Student: An isoleucine juts from a helix of our target, a bacterial response regulator, amid a row of hydrophobic side chains. How does the starting minibinder meet this surface?

The target sequence is: MTMEETDQLSKALVIDSNPDDRGLLEEILHEYGYQVKGVEEIHEAAPLIKAEDFSLIISEFEFPTSDKIEILDLTRHLGSKAKVVLIAPHMRVETYIKALARGAFDCIDKSLEKSALREIIGATGKSIPVRKGLRISV

The starting binder is: RRRRVRLSRRMQRVAEHLIEYFMSTSSTPEEQREFVAAIGRRSDFDPEAIEALLAFVQRRLARRRRQ

Backbone model:
């Protein structure tokens, strides 16, 4: 008898102060089979990260004057194995690259289309293969 | 059966950003290697993919410097 795979649903955390942006991300994550929790601010995320085993965290961040990125430092401090994707309205090259060097899985410019968001989320390893035609990318 | 290492679309985005970053910072090849290695240690990129990424980036930088 094969074990039920539904008991292994991955959990995602969305940290974004804008309810429309948060809702869009939640919808896309649900399409990929995630259980999703959303909060507005990083301080609300900390107790959730301590209590739950998230595999993906998507967080907005502001471009700080220092190179510190709070959610990356928090997840490392708490020992989370979640992949962290950062979202910002304008992603400068320097910020993108420094975020990767500090452990971000990827960064999203908020101006990206839904297809680009899905591609990045799919790259976290959570995808549903198309059985027929292999028309996943064109 | 062996598979060739190819840059995924995500890796291609990372490569383009690295090229722009390294062009702007006058980094040495050794500094570039260390920076890319740091990315690989904190990501789940396949080690062969990280080597392919660095080679691609450094080859593209060398070509752009001749222009």
């Amino acid at each position: 008898m094969t074990m039920e795979e539904t008991d292994q649903l991955s959990k995602a955390l969305v940290i974004d102060s804008n309810p429309d942006d948060r809702g869009l991300l939640e919808e896309i994550l649900h399409e990929y089979g995630y259980q999703v929790k959303g909060v507005e601010e990083i301080h609300e995320a900390a107790p959730l990260i301590k209590a739950e085993d998230f595999s993906l965290i998507i967080s907005e961040f502001e471009f700080p004057t220092s190179d510190k990125i709070e959610i990356l430092d928090l997840t490392r401090h708490l020992g989370s194995k979640a992949k962290v994707v950062l979202i910002a309205p304008h992603m400068r090259v320097e910020t993108y690259i420094k975020a990767l060097a500090r452990g971000a899985f990827d960064c999203i410019d908020k101006s990206l289309e839904k297809s680009a968001l899905r591609e990045i989320i799919g790259a976290t390893g959570k995808s549903i293969p198309v059985r027929k035609g292999l028309r996943i990318s064109v | 059966r062996r598979r060739r290492v190819r840059l995924s679309r995500r890796m291609q985005r990372v490569a383009e950003h690295l090229i722009e970053y390294f062009m702007s910072t006058s980094s040495t090849p050794e500094e570039q290697r260390e920076f890319v290695a740091a990315i690989g240690r904190r990501s789940d990129f396949d080690p062969e993919a990280i080597e392919a990424l660095l080679a691609f980036v450094q080859r593209r930088l060398a070509r752009r410097r001749r222009q």

Tutor: That isoleucine is the target's I97, flanked by V93, Y96, L100 and A101. The binder covers this patch with V14, H17, L18, E20 and Y21 from its first helix, and F35, I39 and R42 from its second. Nearby, its R9 and R13 pair with acidic target residues, and its R10 hydrogen-bonds to the backbone of target F105. All structures and outcomes here are computed predictions, untested by experiment.

Student: Does the mutant with R to L at position 42 and D to T at 44 bind more tightly than the starting binder?

Tutor: No, predicted binding is far weaker. Binder R42 lies against target A101, R102 and G103, near the like-charged R76, while loop residue D44 has no stable partner. The mutant cannot be placed reliably, so neither mutation can be singled out.

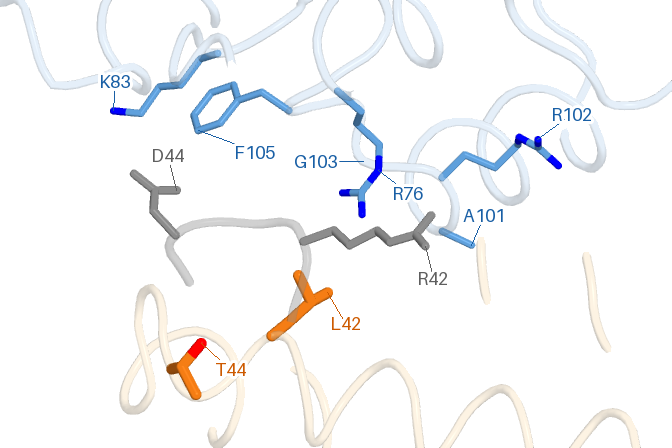
R to L at 42 and D to T at 44, overlaid on the earlier pose, with old side chains gray, new ones orange, and target residues including R76, K83 and R102 blue. Here and below, any dashes link polar atoms that lie close in one sampled model; the text counts only contacts that most of the models share.

Student: What is the expected effect of V to I at position 14 and S to A at 43?

Tutor: They are expected to enhance binding, and both carry forward. Binder I14 meets target Y96 and L100 as valine does, perhaps filling the space better with its extra carbon. Position 43 makes no lasting contact either way, though alanine may steady the second helix.

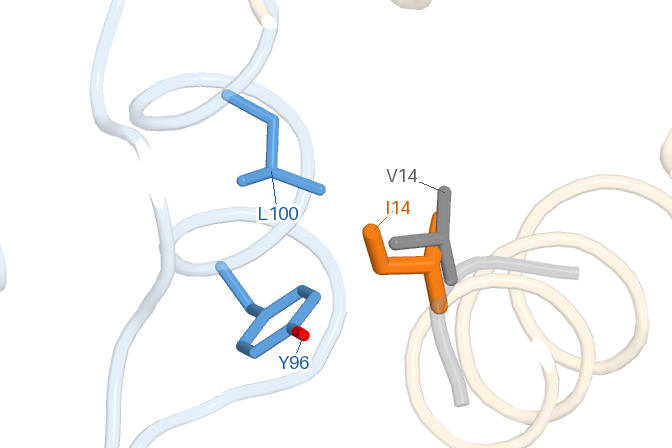
V to I at 14, with target Y96 and L100.

Student: True or false: R to K at position 13 with Y to L at 21 would impair recognition of the target.

Tutor: True, predicted recognition suffers greatly, and no dependable pose emerges. Binder R13 forms a salt bridge with target D106, and Y21 rests on target E94 and I97. Lysine keeps the charge and leucine is hydrophobic, so reach or shape may matter at either position.

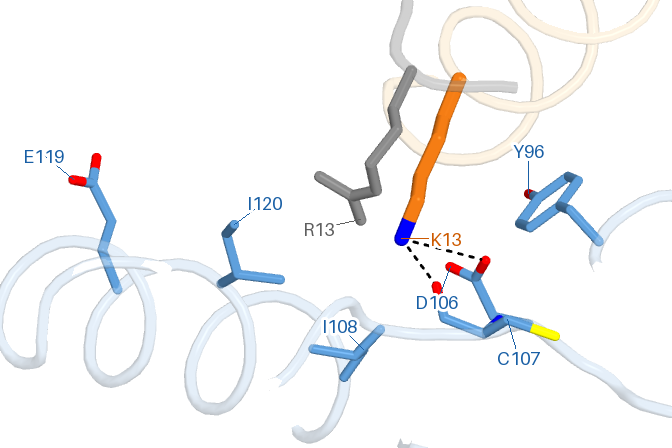
R to K at 13, with target Y96, D106 and E119.

Student: Do L to Y at position 18, I to L at 39 and A to V at 43 bring stronger binding?

Tutor: No, modelled binding weakens sharply. Binder L18 touches target I97, I39 touches target L100 and A101, and A43 has no steady contact. Bulkier or differently branched side chains may fit poorly here, but there is no trustworthy mutant pose to confirm that.

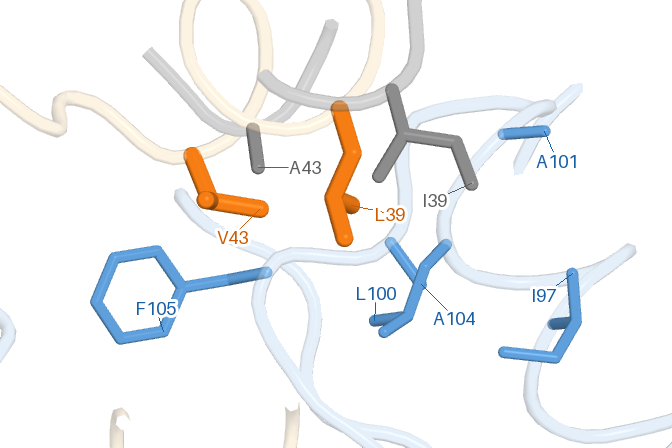
I to L at 39 and A to V at 43, with target I97, L100, A101 and F105.

Student: With V to I at position 5, E to D at 16 and A to R at 38, is binding tighter than in the best design so far?

Tutor: No, predicted binding is essentially unchanged, so the mutant is set aside. None of the original residues engages the target consistently, and among the new ones only R38, on the second helix, grazes target A101.

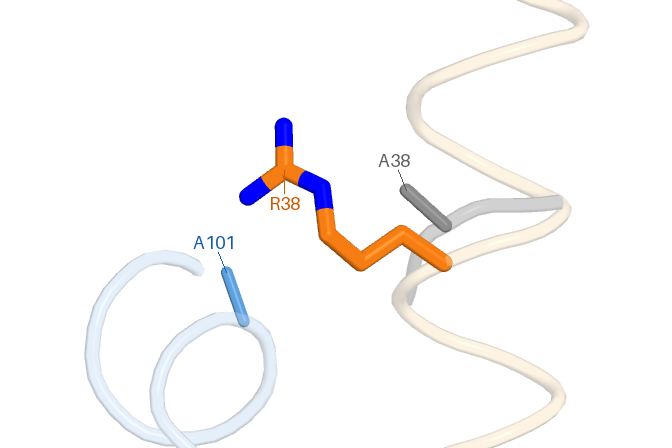
A to R at 38, with target A101.

Student: What should I expect from R to Q at position 9, Y to R at 21 and R to S at 42?

Tutor: Binding is expected to diminish greatly, with no reliable pose. Binder R9 leans on target E119, Y21 covers target E94 and I97, and R42 hydrogen-bonds to the backbone of target A101. Putting a charge beside hydrophobic I97 is one possible cost.

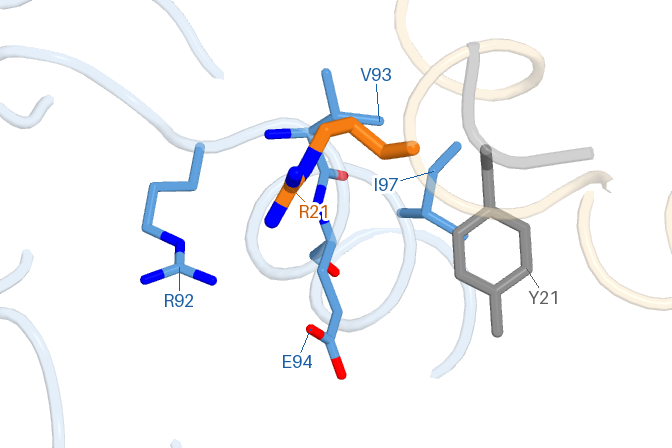
Y to R at 21, overlaid on the earlier pose, with target V93, E94 and I97.

Student: True or false: R to L at position 9 with A to I at 43 would impair recognition.

Tutor: False, predicted recognition holds steady, and neither is kept. Binder position 9 trades contact with target E119 for a brush against A123, while I43 newly skims target L100, G103 and A104. Binder D44 gains a salt bridge to target K83, but Y21 loses target E94, so the changes may cancel.

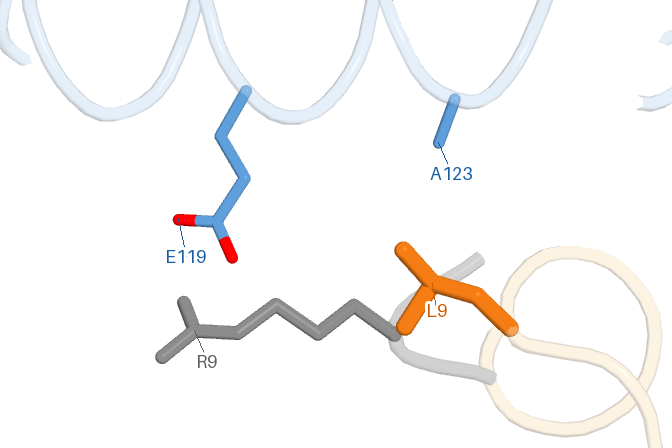
R to L at 9, with target E119 and A123.

Student: Does stronger binding result from R to E at position 13, H to Q at 17 and Y to H at 21?

Tutor: No, computed binding is far weaker, and the placement is uncertain. An acid replacing binder R13 would plausibly repel its partner, target D106. However, H17 and Y21 together cover target V93, E94, Y96 and I97, so lost packing could also contribute.

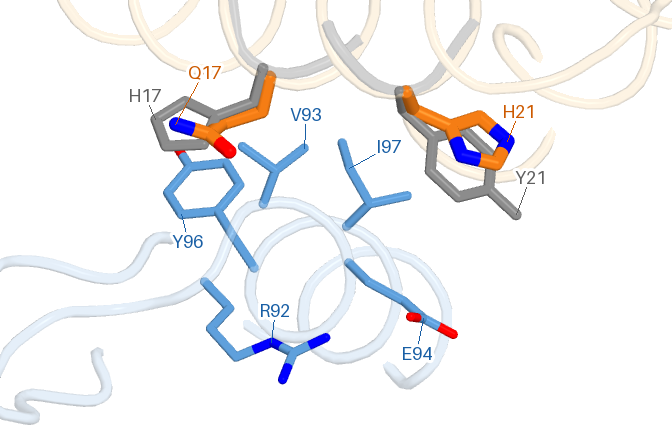
H to Q at 17 and Y to H at 21, overlaid on the earlier pose, with target V93, E94, Y96 and I97.

Student: Does the mutant with R to D at position 13 and R to V at 42 bind more tightly?

Tutor: No, it is predicted to bind much more weakly and finds no convincing pose. Aspartate cannot replace the salt bridge to target D106, and valine's side chain cannot hydrogen-bond to the backbone of target A101. Either loss might be responsible.

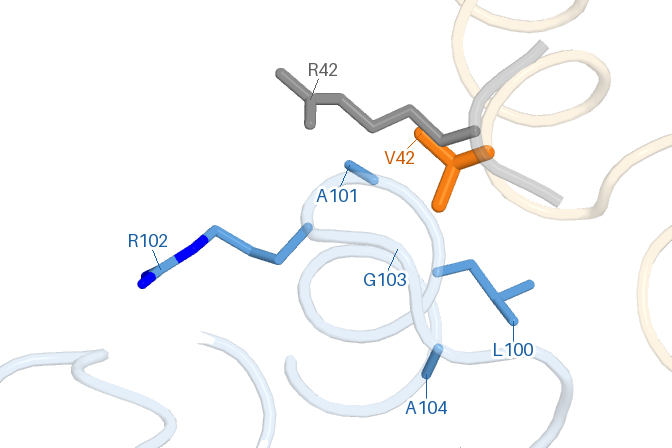
R to V at 42, overlaid on the earlier pose, with target A101, R102 and G103.

Student: What is the expected effect of I to V at position 39 and R to E at 42?

Tutor: A large drop in binding is expected. Valine offers target L100 and A101 less surface, and glutamate cannot donate a hydrogen bond to a backbone carbonyl as arginine can. With the mutant's position unresolved, both explanations are inferences.

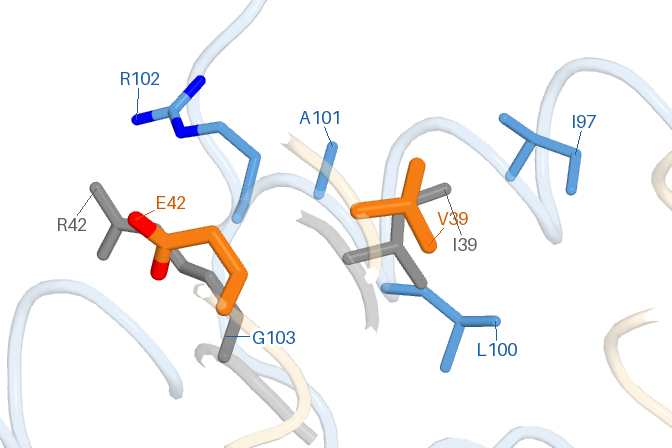
R to E at 42 and I to V at 39, with target L100, A101, R102 and G103.

Student: True or false: H to Q at position 17, V to A at 36 and I to V at 39 would impair recognition.

Tutor: True, predicted recognition is worse. Binder Q17 keeps target Y96 and I97 but loses V93. V39 still meets target L100 and A101, and position 36 stays out of contact. Elsewhere, binder R42 leaves target R102, while R13 gains a hydrogen bond to target Y96. Thinner packing may outweigh that gain.

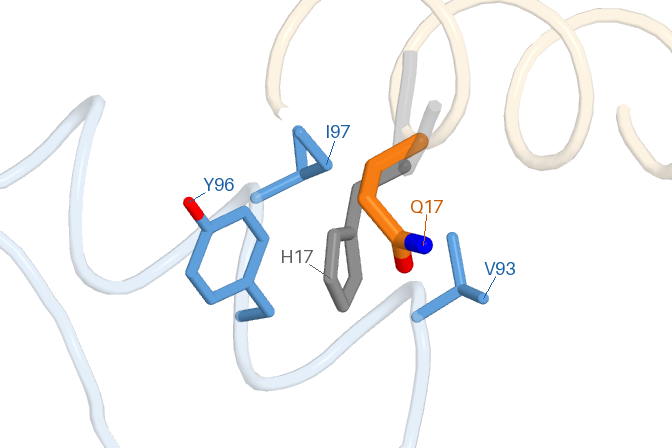
H to Q at 17, with target V93, Y96 and I97.

Student: Do V to I at position 5 and R to N at 42 bring stronger binding?

Tutor: Yes, predicted binding is far stronger, making this the best design so far. Binder N42 gives up arginine's packing against target A101 and R102, keeps G103, and hydrogen-bonds to the backbone of L100 instead of A101. Binder I39 now reaches target I97, and D44 meets target F105 and forms a salt bridge with K83. A short, neutral amide may let the helix settle closer. I5 has no steady contact, so N42 is the likelier cause, though it never appears as a lone mutation.

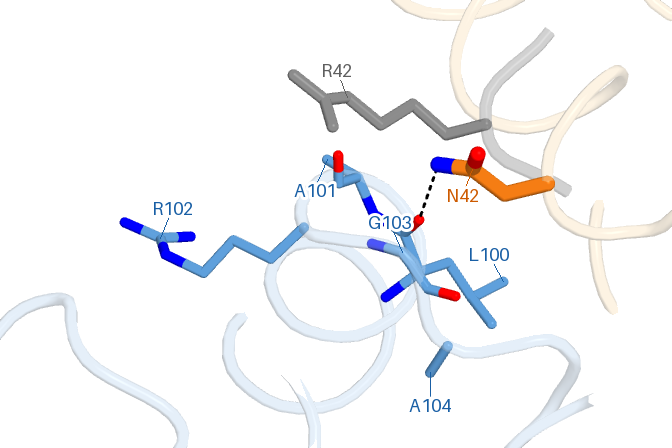
R to N at 42, with target L100, A101, R102 and G103.

Student: With R to S at position 2 and L to V at 61, does the binder hold more tightly?

Tutor: No, modelled binding is about the same, and neither carries forward. These positions, in the binder's opening loop and third helix, make no stable target contact before or after. Binder R9 settles against target E119 without evident benefit.

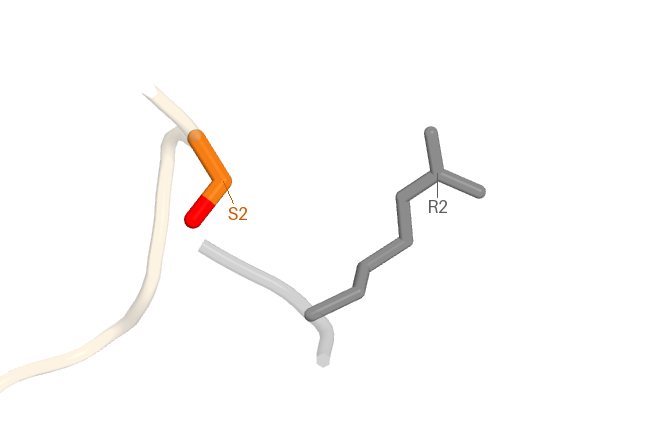
R to S at 2, with the old binder overlaid on the new pose and no target residue near enough to draw.

Student: What should I expect from L to V at position 18 and A to I at 43?

Tutor: Binding is expected to fall steeply. Binder V18 still touches target I97. I43 presses on target F105, which alanine only grazes, while binder D44 loses F105 and R13 gains a hydrogen bond to target Y96. Isoleucine at 43 is tolerated in an earlier mutant, so either it fits this design differently or the shorter V18 is costly. The contacts don't settle which.

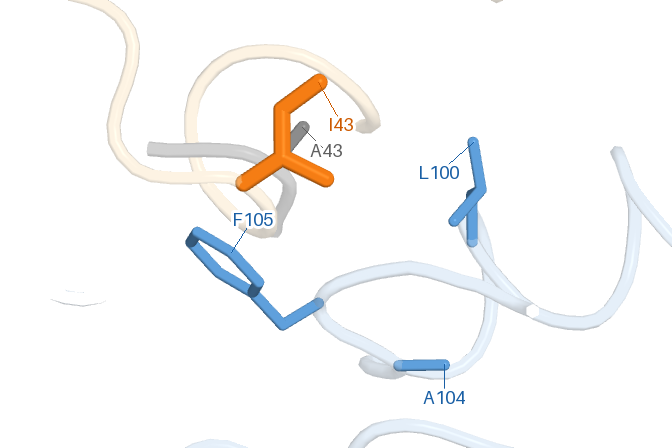
A to I at 43, with target L100, A104 and F105.

Student: True or false: R to M at position 9, Y to K at 21 and N to S at 42 would impair recognition.

Tutor: True, predicted recognition is badly impaired. All three positions lose contact, including Y21's packing against target E94 and I97 and N42's bond to target L100. The binder shifts, its R10 and R13 losing their bonds to target E119. Serine may be too short, and lysine a poor substitute for a ring.

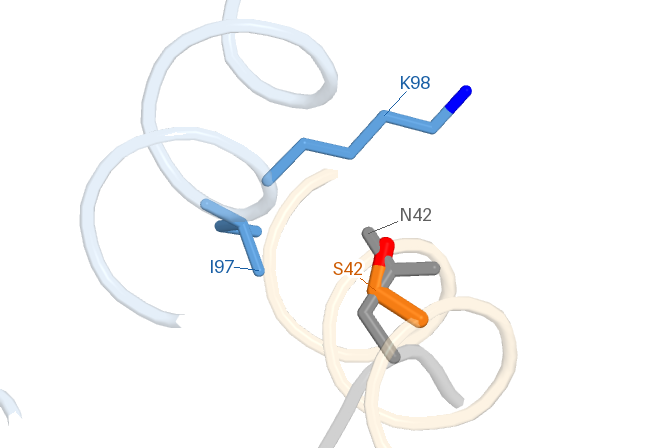
N to S at 42, with the old binder overlaid on the new pose, and target I97 and K98.

Student: Does stronger binding result from R to D at position 10, H to V at 17 and F to V at 35?

Tutor: No, computed binding weakens greatly, leaving no credible pose. Binder R10 has backbone hydrogen bonds with target F105 and E119 and a salt bridge to D106, which aspartate would probably repel. The valines may also uncover target V93, Y96, I97 and A101, where the two rings sit.

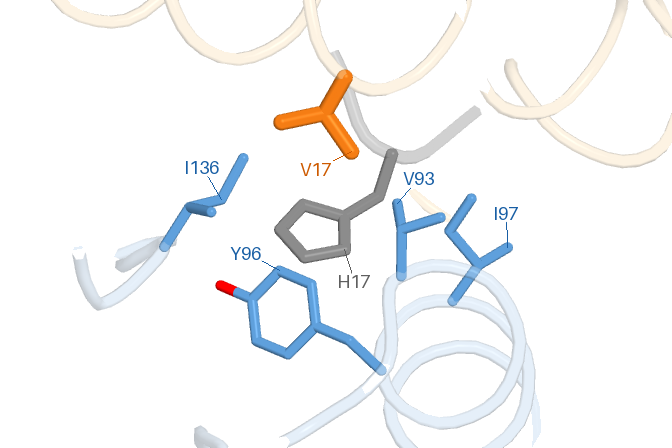
H to V at 17, with target V93, Y96 and I97.

Student: Is binding tighter with R to A at position 13, I to G at 14 and F to Y at 35?

Tutor: No, predicted binding is far weaker, with no assured placement. Alanine cannot form salt bridges with target D106 and E119. Glycine offers target Y96 and L100 no side chain and may loosen the helix, while tyrosine adds a hydroxyl near target I97 and A101. Any of these could contribute.

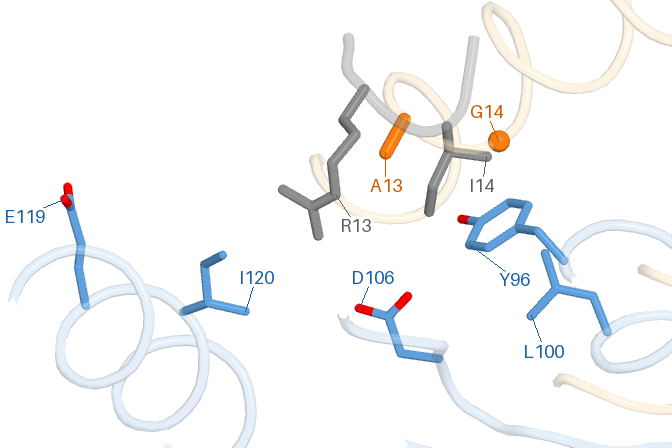
R to A at 13 and I to G at 14, with target Y96, L100, D106 and E119.

Student: What is the expected effect of R to S at position 13, Y to F at 21 and I to V at 39?

Tutor: They are expected to diminish binding. Binder S13 loses the salt bridges and merely brushes target Y96, and V39 no longer reaches target I97. F21 keeps target E94 and I97 and adds K98, which suggests the cost lies with the other two mutations.

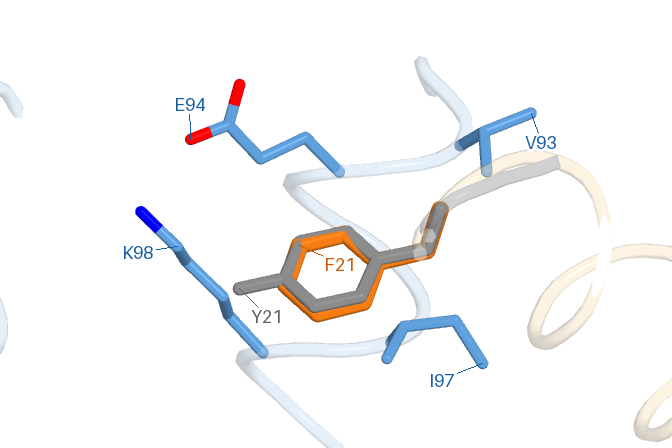
Y to F at 21, with target E94, I97 and K98.

Student: True or false: F to L at position 35, A to R at 38 and L to I at 54 would impair recognition.

Tutor: False, predicted recognition improves, and all three are kept. Binder L35 touches target I97 and A101 more lightly than phenylalanine, R38 newly grazes A101, and position 54 in the third helix stays out of contact. Binder R13 gains a hydrogen bond to target Y96, but that also appears in poorer mutants, so the contacts don't explain the gain.

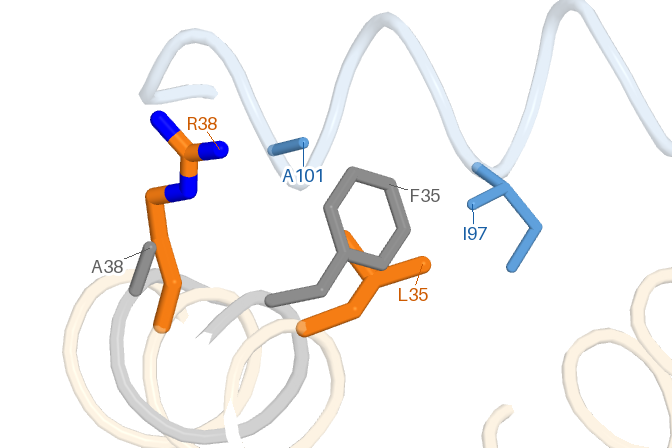
F to L at 35 and A to R at 38, with target I97 and A101.

Student: Which design is best overall?

Tutor: This last mutant, predicted to bind far better than the start, with a confidently modelled interface. It carries the new residues I5, I14, L35, R38, N42, A43 and I54.

Its sequence is: RRRRIRLSRRMQRIAEHLIEYFMSTSSTPEEQRELVARIGRNADFDPEAIEALIAFVQRRLARRRRQ

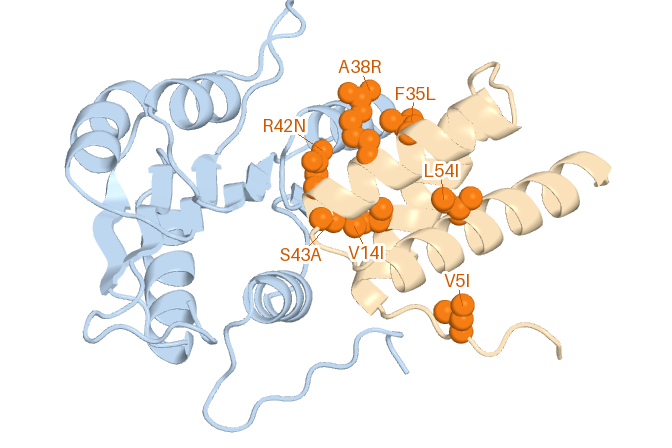
The whole final complex, with the target pale blue, the binder pale orange, and side chains that differ from the start as orange spheres.

Student: So what does this target want from a binder?

Tutor: The predictions favor close packing over target V93, Y96, I97, L100 and A101, supplied by binder I14, L18 and I39, histidine at 17 and an aromatic ring at 21. On one side of that patch, they favor arginines at 10 and 13 to engage target D106, E119 and nearby backbone. On the other, they favor asparagine at 42, bonding to the backbone of target L100 and A101, with binder D44 against target F105.

They disfavor acids at binder positions 10, 13 and 42, losing the arginine at 13 or the ring at 21, and shrinking the side chains at 14, 18 or 39. Every mutant combines several mutations, so each single-position preference remains an inference.